# A nanobody interface with a MoaF-like domain

## The starting design

The target is a MoaF-like domain-containing protein from Flammeovirgaceae, and the binder is a nanobody.

Target sequence: MNKKDLAGKTLVYAYDNGESYQLDFEEKLVKWTCIAGSAKGYSGTEIYDFAEVAPDILFVSWLEKSREVVSAVFNLNTMKVFCSYVYEMEKHQWEGKIISFSGR

Starting design: QVQLQESGGGLVQAGGSLRLSCAASGNISSAYIMGWYRQAPGKERELVAGILRGVTTNYADSVKGRFTISRDNAKNTVYLQMNSLKPEDTAVYYCAVIYLYKSSSSGIYAYWGQGTQVTVSS

Folding the sequences together gives this model.
């Protein structure tokens, strides 16, 4: 799977801390939307990098304009997500569950 | 521990403007969310405007184009510029800053101000 294969797909997941996200993939851009939790209703669009690092294990990352790095691993075999991001020199690591991964 | 104090509320005629300020007792530059919320009588508290991770803004549909959130990190202050005010904007406005814990699924906590009344007369 490459970025062309990812384009048009939607990924929904929920972190154990109560934040839930939807990713809408395009070939070059990803739109993220927080659909539940404290950040509900926030969204952004980022240039992302992608690798399928093993069968059905997806590594997605992007750099936001505020110099935040977001990195996430989606394991479709276990339906688990792991995310790390850095904001204001603080590292945050979250985990949770994949709800769905679907195409058009 | 962070203490938040809102100011700038009051009575204004429809079509008027107000600028709310939220002064923090300490550095809030690392807050996950800095935001303004409001609660009208008989309604639930709702997001008005917020800044996620210092960059990404969100506005309630009812205030888009009329309200602008901003911050001044040097002053530890968050602002809400409210233009073209309507009677429906009448509410108590609360400032909040929301932080993440590093270590657990309980990971989010918030500090709230006491609120400032905004009343828009028709």
């Amino acid at each position: 799977m490459n970025k062309k294969d990812l384009a048009g797909k939607t990924l929904v997941y929920a972190y154990d801390n109560g934040e839930s996200y939807q990713l809408d993939f395009e070939e070059k851009l990803v739109k993220w939307t927080c659909i539940a939790g404290s950040a509900k209703g926030y969204s952004g669009t980022e240039i992302y990098d992608f690798a399928e690092v093993a069968p059905d294990i997806l590594f997605v990352s992007w750099l936001e304009k505020s110099r935040e790095v977001v990195s996430a691993v989606f394991n479709l075999n276990t339906m688990k997500v792991f995310c790390s991001y850095v904001y204001e020199m603080e590292k945050h690591q979250w985990e949770g569950k994949i709800i769905s991964f679907s195409g058009r | 521990q962070v203490q938040l104090q809102e100011s700038g509320g009051g009575l204004v005629q429809a079509g008027g403007s107000l600028r709310l300020s939220c002064a923090a007792s300490g550095n809030i530059s690392s807050a996950y969310i800095m935001g303004w919320y409001r609660q009208a009588p008989g309604k639930e508290r709702e997001l008005v405007a917020g800044i996620l991770r210092g960059v990404t803004t969100n506005y309630a549909d009812s205030v888009k184009g009329r309200f602008t959130i901003s911050r001044d990190n040097a002053k530890n202050t968050v602002y809400l510029q409210m233009n073209s005010l309507k009677p429906e904007d009448t509410a108590v406005y609360y400032c909040a800053v929301i932080y993440l814990y590093k270590s657990s699924s309980s990971g989010i906590y918030a500090y709230w101000g006491q609120g400032t009344q905004v009343t828009v007369s028709s």

Numbering runs sequentially along each chain and follows no antibody scheme. Every structure and outcome here is computed, with nothing measured.

All three binder loops reach the target. CDR1 lies against target Ala39 and Glu88, and hydrogen-bonds to Glu19, Tyr21 and Tyr87. CDR2 covers target Trp32 and Tyr42 and forms a salt bridge with Glu64. CDR3 stretches from target Ser38 to Trp94.

Each mutant is made from the best design so far, called the template, and compared with it.

## The target's aromatic patches

The first mutant changes Leu100 to Phe and should bind less avidly than the template. The CDR3 leucine rests against target Tyr85, His92 and Trp94, while the mutant cannot be placed reliably. A rigid, wholly nonpolar ring may fit poorly in these surroundings.

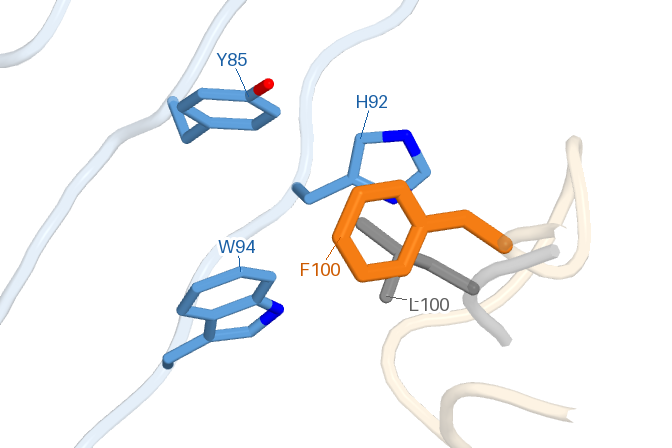
Leu100 to Phe beside target Tyr85, His92 and Trp94, with the old side chain gray, the new one orange and target residues blue. Dashes in these pictures mark polar contacts in a single prediction; the text goes by what most predictions agree on, which may be fewer bonds.

With Leu52 to Ile and Asn58 to Met, affinity probably sinks below the template's. In CDR2, Leu52 meets target Trp32, Ala39 and Tyr42, and Asn58 hydrogen-bonds to the backbone of target Gly41. No dependable pose emerges. Either the altered branching or the missing amide could be responsible.

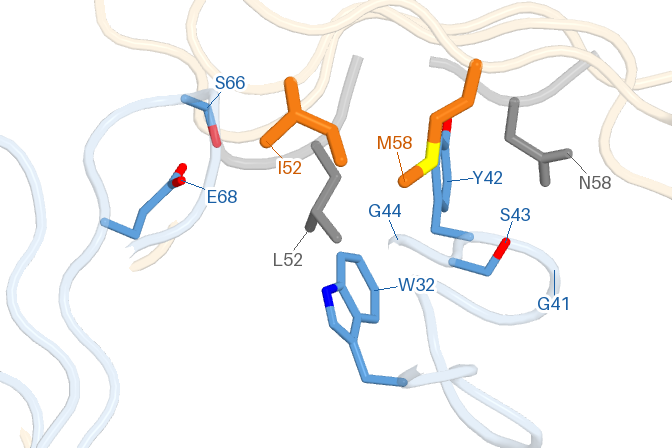
Leu52 to Ile and Asn58 to Met near target Trp32, Gly41 and Tyr42.

## The outer edges of CDR1 and CDR3

For Ser105 to Tyr, the predicted verdict is unchanged binding. The serine grazes target Asp16 and Asn17, whereas the tyrosine leans on Gln93, apparently too peripheral a contact to matter. The template keeps serine.

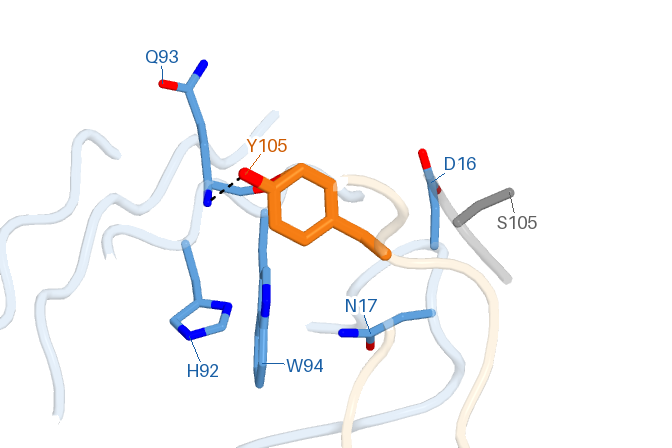
Ser105 to Tyr near target Asp16, Asn17 and Gln93.

The binder with Ser30 to Phe and Ile108 to Tyr should bind about as avidly as the template. Phe30 keeps the contact with target Glu88 and adds Glu90, while position 108 moves from target Glu19 to Ser38. Binder Asn58 and Leu100 slip away from target Gly41 and Tyr85, respectively. Gains and losses may cancel, and neither edit is kept.

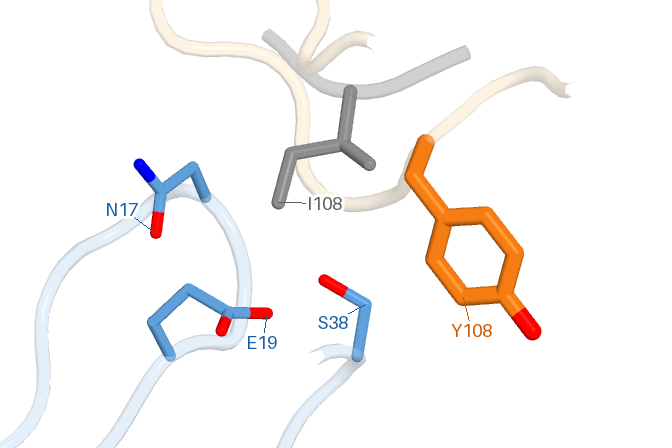
Ile108 to Tyr near target Asn17, Glu19 and Ser38.

## CDR2 and the neighboring CDR1 contacts

The Ile51 to Asp mutant's affinity probably falls below the template's. The isoleucine only brushes target Tyr42, so contacts say little about why the pose becomes uncertain. This position usually faces a nanobody's core, where a charge could disturb the support for CDR2.

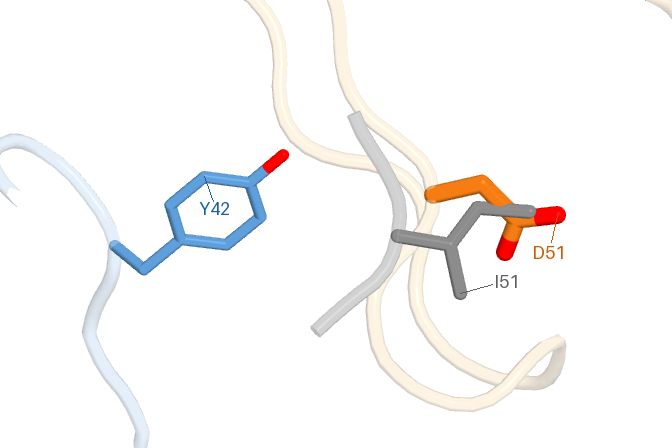
Ile51 to Asp beside target Tyr42.

The computed verdict on Arg53 to Glu with Gly54 to Ser is reduced binding. Arg53 pairs with target Glu64 and lies against Glu68 and Tyr87, while Gly54 skims Tyr87. The mutant finds no convincing placement. An acid facing acids is a plausible cause, though losing glycine's flexibility may contribute.

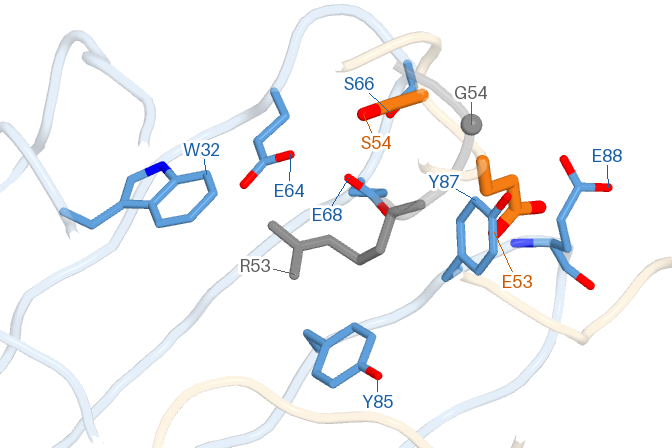
Arg53 to Glu and Gly54 to Ser, laid onto the earlier pose, near target Glu64, Glu68 and Tyr87.

Changing Tyr32 to Met should leave the binder less avid than the template. This CDR1 tyrosine hydrogen-bonds to target Glu19 and Tyr21 and touches Ala39 and Trp94. Methionine yields no trustworthy pose, perhaps because it leaves those polar groups without a partner.

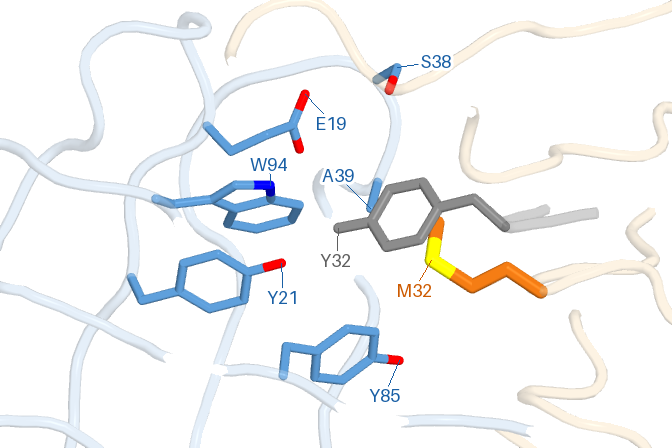
Tyr32 to Met among target Glu19, Tyr21, Ala39 and Trp94.

With Ser29 to Gln and Leu52 to Ile, affinity probably drops below the template's, and the complex is poorly defined. Ser29 bonds to target Tyr87 through its backbone, which glutamine could also offer. Suspicion therefore falls on Ile52 fitting badly against target Trp32 and Tyr42, as both mutants carrying it lose ground, but that edit is never isolated.

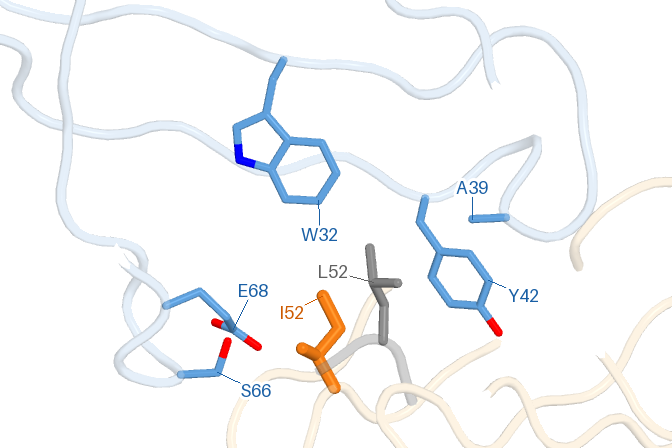
Leu52 to Ile near target Trp32, Ala39 and Tyr42.

Reduced binding is the predicted verdict on Gly50 to Val. The glycine makes only glancing contact with target Tyr42, and the mutant has no settled pose. A side chain here may crowd that ring or the binder's own neighboring residues.

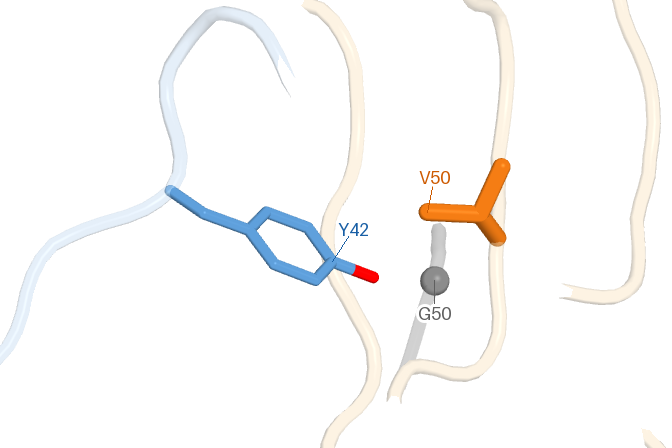
Gly50 to Val beside target Tyr42.

## CDR2 around target Trp32 and Glu64

The binder with Thr56 to Tyr should bind far more avidly than the template. Threonine touches only target Trp32. Tyrosine keeps that contact, extends across Gly44, Glu64 and Lys65, and hydrogen-bonds to Glu46 and the Lys65 backbone. Binder Val55 also reaches target Lys65, although binder Arg53 and Leu100 lose target Glu68 and Tyr85, respectively.

The ring seems to cover surface that threonine cannot reach while delivering a hydroxyl to polar partners. This mutant becomes the template.

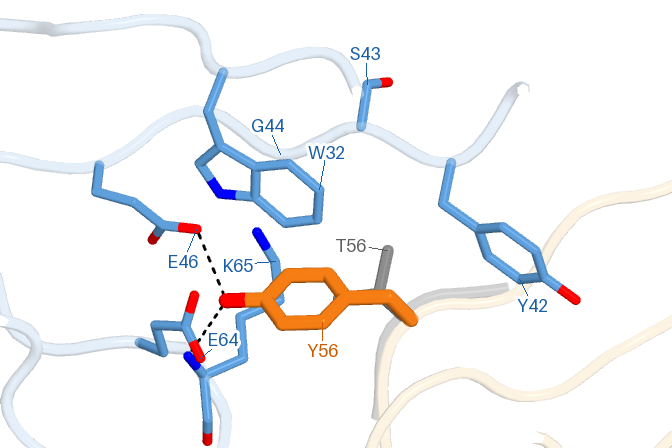
Thr56 to Tyr among target Trp32, Gly44, Glu46, Glu64 and Lys65.

The Arg53 to Pro mutant's affinity probably sinks far below the template's. Here the arginine bridges to target Glu64 and rests against Tyr85 and Tyr87. Proline leaves the pose unresolved, plausibly because it both removes the positive charge and constrains the loop.

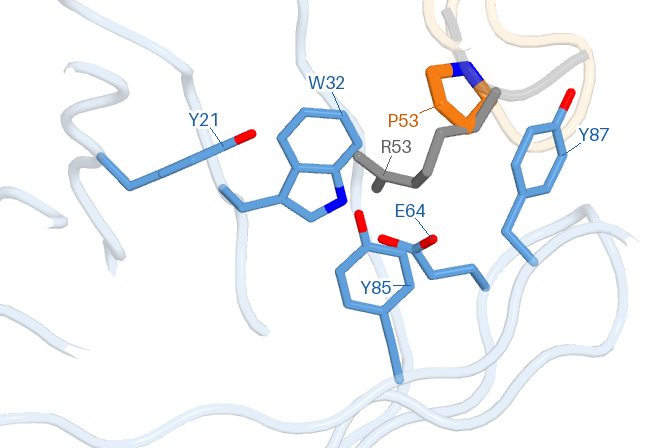
Arg53 to Pro, laid onto the earlier pose, near target Glu64, Tyr85 and Tyr87.

For Tyr56 to Thr with Ile108 to Val, the modelled verdict is greatly reduced binding. Thr56 touches target Trp32 and Tyr42 but gives up the hydrogen bonds to Glu46 and Lys65. Val108 scarcely reaches target Ser38, which isoleucine contacts. Given the earlier single edit at 56, the reversal probably explains most of the loss.

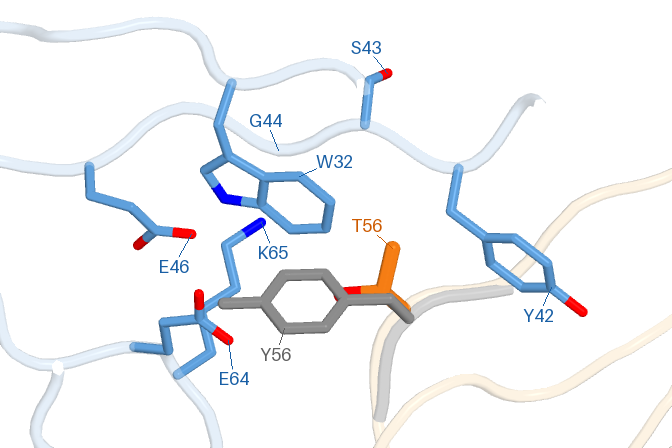
Tyr56 to Thr near target Trp32, Tyr42, Glu46 and Lys65.

The binder with Ile51 to Trp and Ser104 to Tyr should bind less avidly than the template. Trp51 gains a backbone hydrogen bond to target Tyr42, and neither residue at 104 holds a lasting contact. Binder Leu47 reaches target Tyr42, and binder Asn58 bonds to the Gly41 backbone. In CDR1, however, Ser29 and Tyr32 lose their hydrogen bonds to target Tyr87 and Glu19. The gains seem not to repay that loss, and the edits' effects cannot be separated.

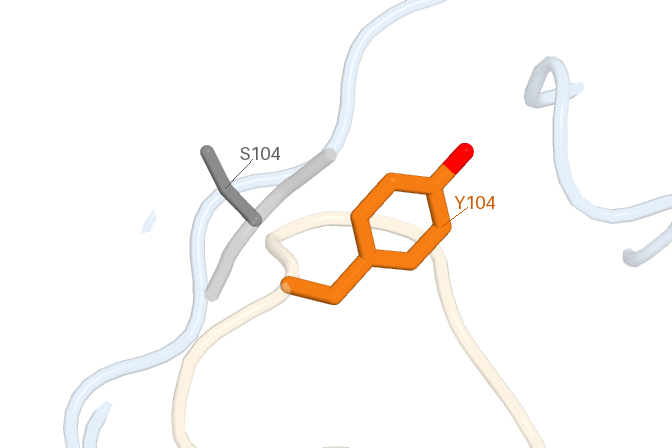
Ser104 to Tyr, with the old binder laid onto the new pose and no target residue close enough to draw.

## The surface between target Glu19 and Tyr85

With Tyr32 to Glu and Leu100 to Tyr, affinity probably rises above the template's. Binder position 32 leaves target Glu19, Ala39 and Trp94 and hydrogen-bonds to Tyr85 instead. Tyr100 keeps leucine's contact with target Trp94 and hydrogen-bonds to Glu19 and Ser38. The backbones of binder Tyr101 and Lys102 gain bonds to target His92 and Gln93, and binder Ile98 meets Ser38, while binder Ala31 loses its backbone bond to Tyr87.

Tyr100 appears to take over the old role of Tyr32. That would explain why this pair succeeds where Met32 and Phe100, each lacking a hydroxyl, do not. Neither edit can be credited alone, and both enter the template.

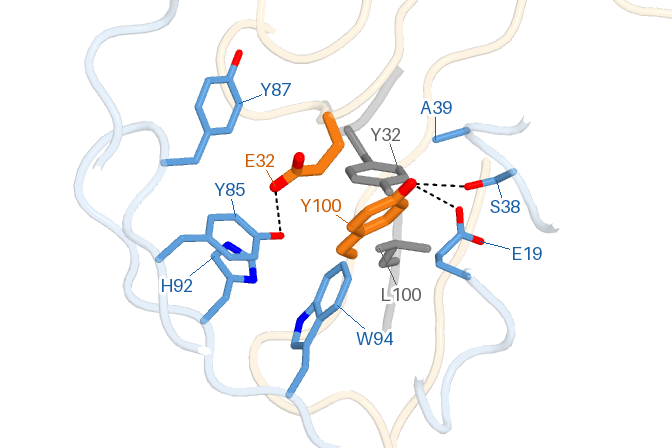
Tyr32 to Glu and Leu100 to Tyr among target Glu19, Ser38, Tyr85 and Trp94.

The predicted verdict on Tyr100 to Gln is sharply reduced binding. Glutamine still hydrogen-bonds to target Glu19 but loses Ser38 and Trp94. Binder Lys102 settles against target Tyr85, His92 and Trp94, while CDR1 loses contacts with Glu88 and Ser38 and its bond to Tyr85. A polar tip without the ring seems insufficient.

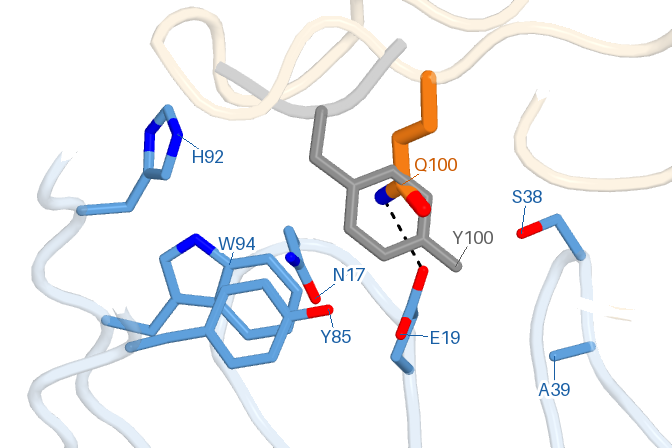
Tyr100 to Gln near target Glu19, Ser38 and Trp94.

## Around target Ser38 and Tyr42

The binder with Gly50 to Pro and Tyr56 to Phe should bind far less avidly than the template, and its position on the target is uncertain. Phenylalanine lacks the hydroxyl for bonding to target Glu46 and the Lys65 backbone. Proline adds bulk and rigidity beside target Tyr42, where valine is already unfavorable. Either could account for the result.

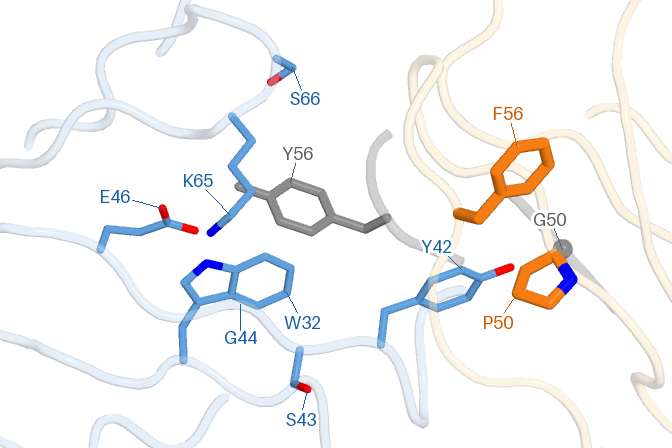
Gly50 to Pro and Tyr56 to Phe, laid onto the earlier pose, near target Tyr42, Glu46 and Lys65.

The Ile33 to Lys mutant's affinity probably falls far below the template's. Isoleucine sits against target Ser38 and Ala39, whereas lysine bonds to the Ser38 backbone and lies along Tyr42. The pose shifts: binder Arg53 gains target Ser66, but binder Ser30, Glu32 and Leu52 lose Glu88, the Tyr85 bond and Trp32, respectively. The long, charged side chain seems to push the binder out of register.

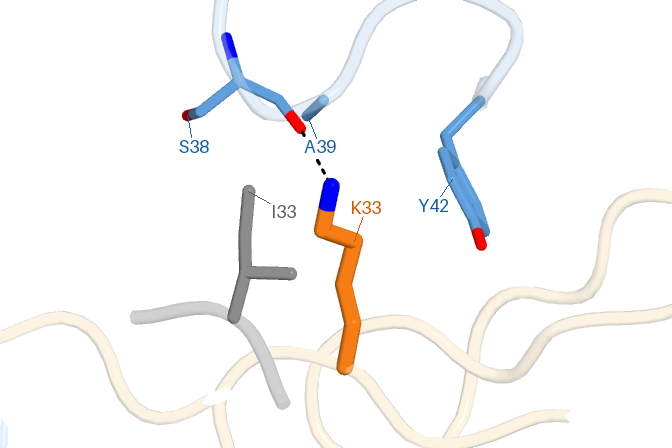
Ile33 to Lys beside target Ser38, Ala39 and Tyr42.

## What the target wants

The best design carries Tyr32 to Glu, Thr56 to Tyr and Leu100 to Tyr. Its interface is modelled with confidence, and it is predicted to bind far better than the start.

Final design: QVQLQESGGGLVQAGGSLRLSCAASGNISSAEIMGWYRQAPGKERELVAGILRGVYTNYADSVKGRFTISRDNAKNTVYLQMNSLKPEDTAVYYCAVIYYYKSSSSGIYAYWGQGTQVTVSS

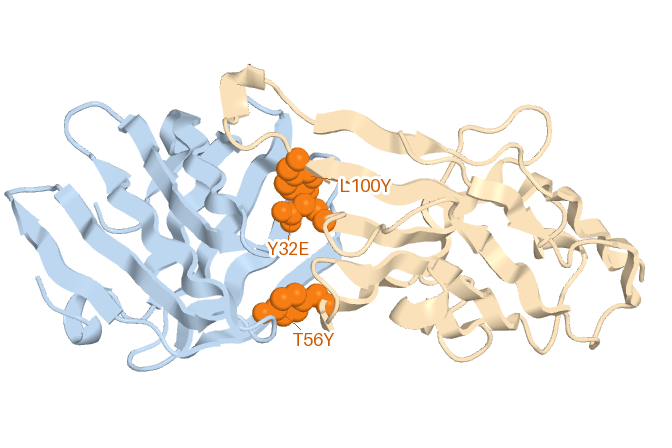
The final complex, with the target pale blue, the binder pale orange and side chains that differ from the start as orange spheres.

The predictions favor rings with a polar tip at binder positions 56 and 100. Tyr56, the clearest gain, spans target Trp32 to Lys65 and bonds to Glu46. Tyr100 lies against target Trp94 and bonds to Glu19 and Ser38, and is favored together with binder Glu32, which engages target Tyr85.

Around these, they favor keeping binder Arg53 opposite target Glu64, a compact nonpolar Ile33 against target Ser38 and Ala39, and Gly50 and Ile51 at the base of CDR2. Binder Leu52 and Asn58 also look worth keeping, though the evidence comes only from paired edits.

They disfavor charge at binder positions 33 and 51, added bulk at 50, loss of the positive charge at 53, and removal of the ring at 56 or 100. Larger aromatics at 30, 105 and 108 bring no predicted benefit in the mutants tried.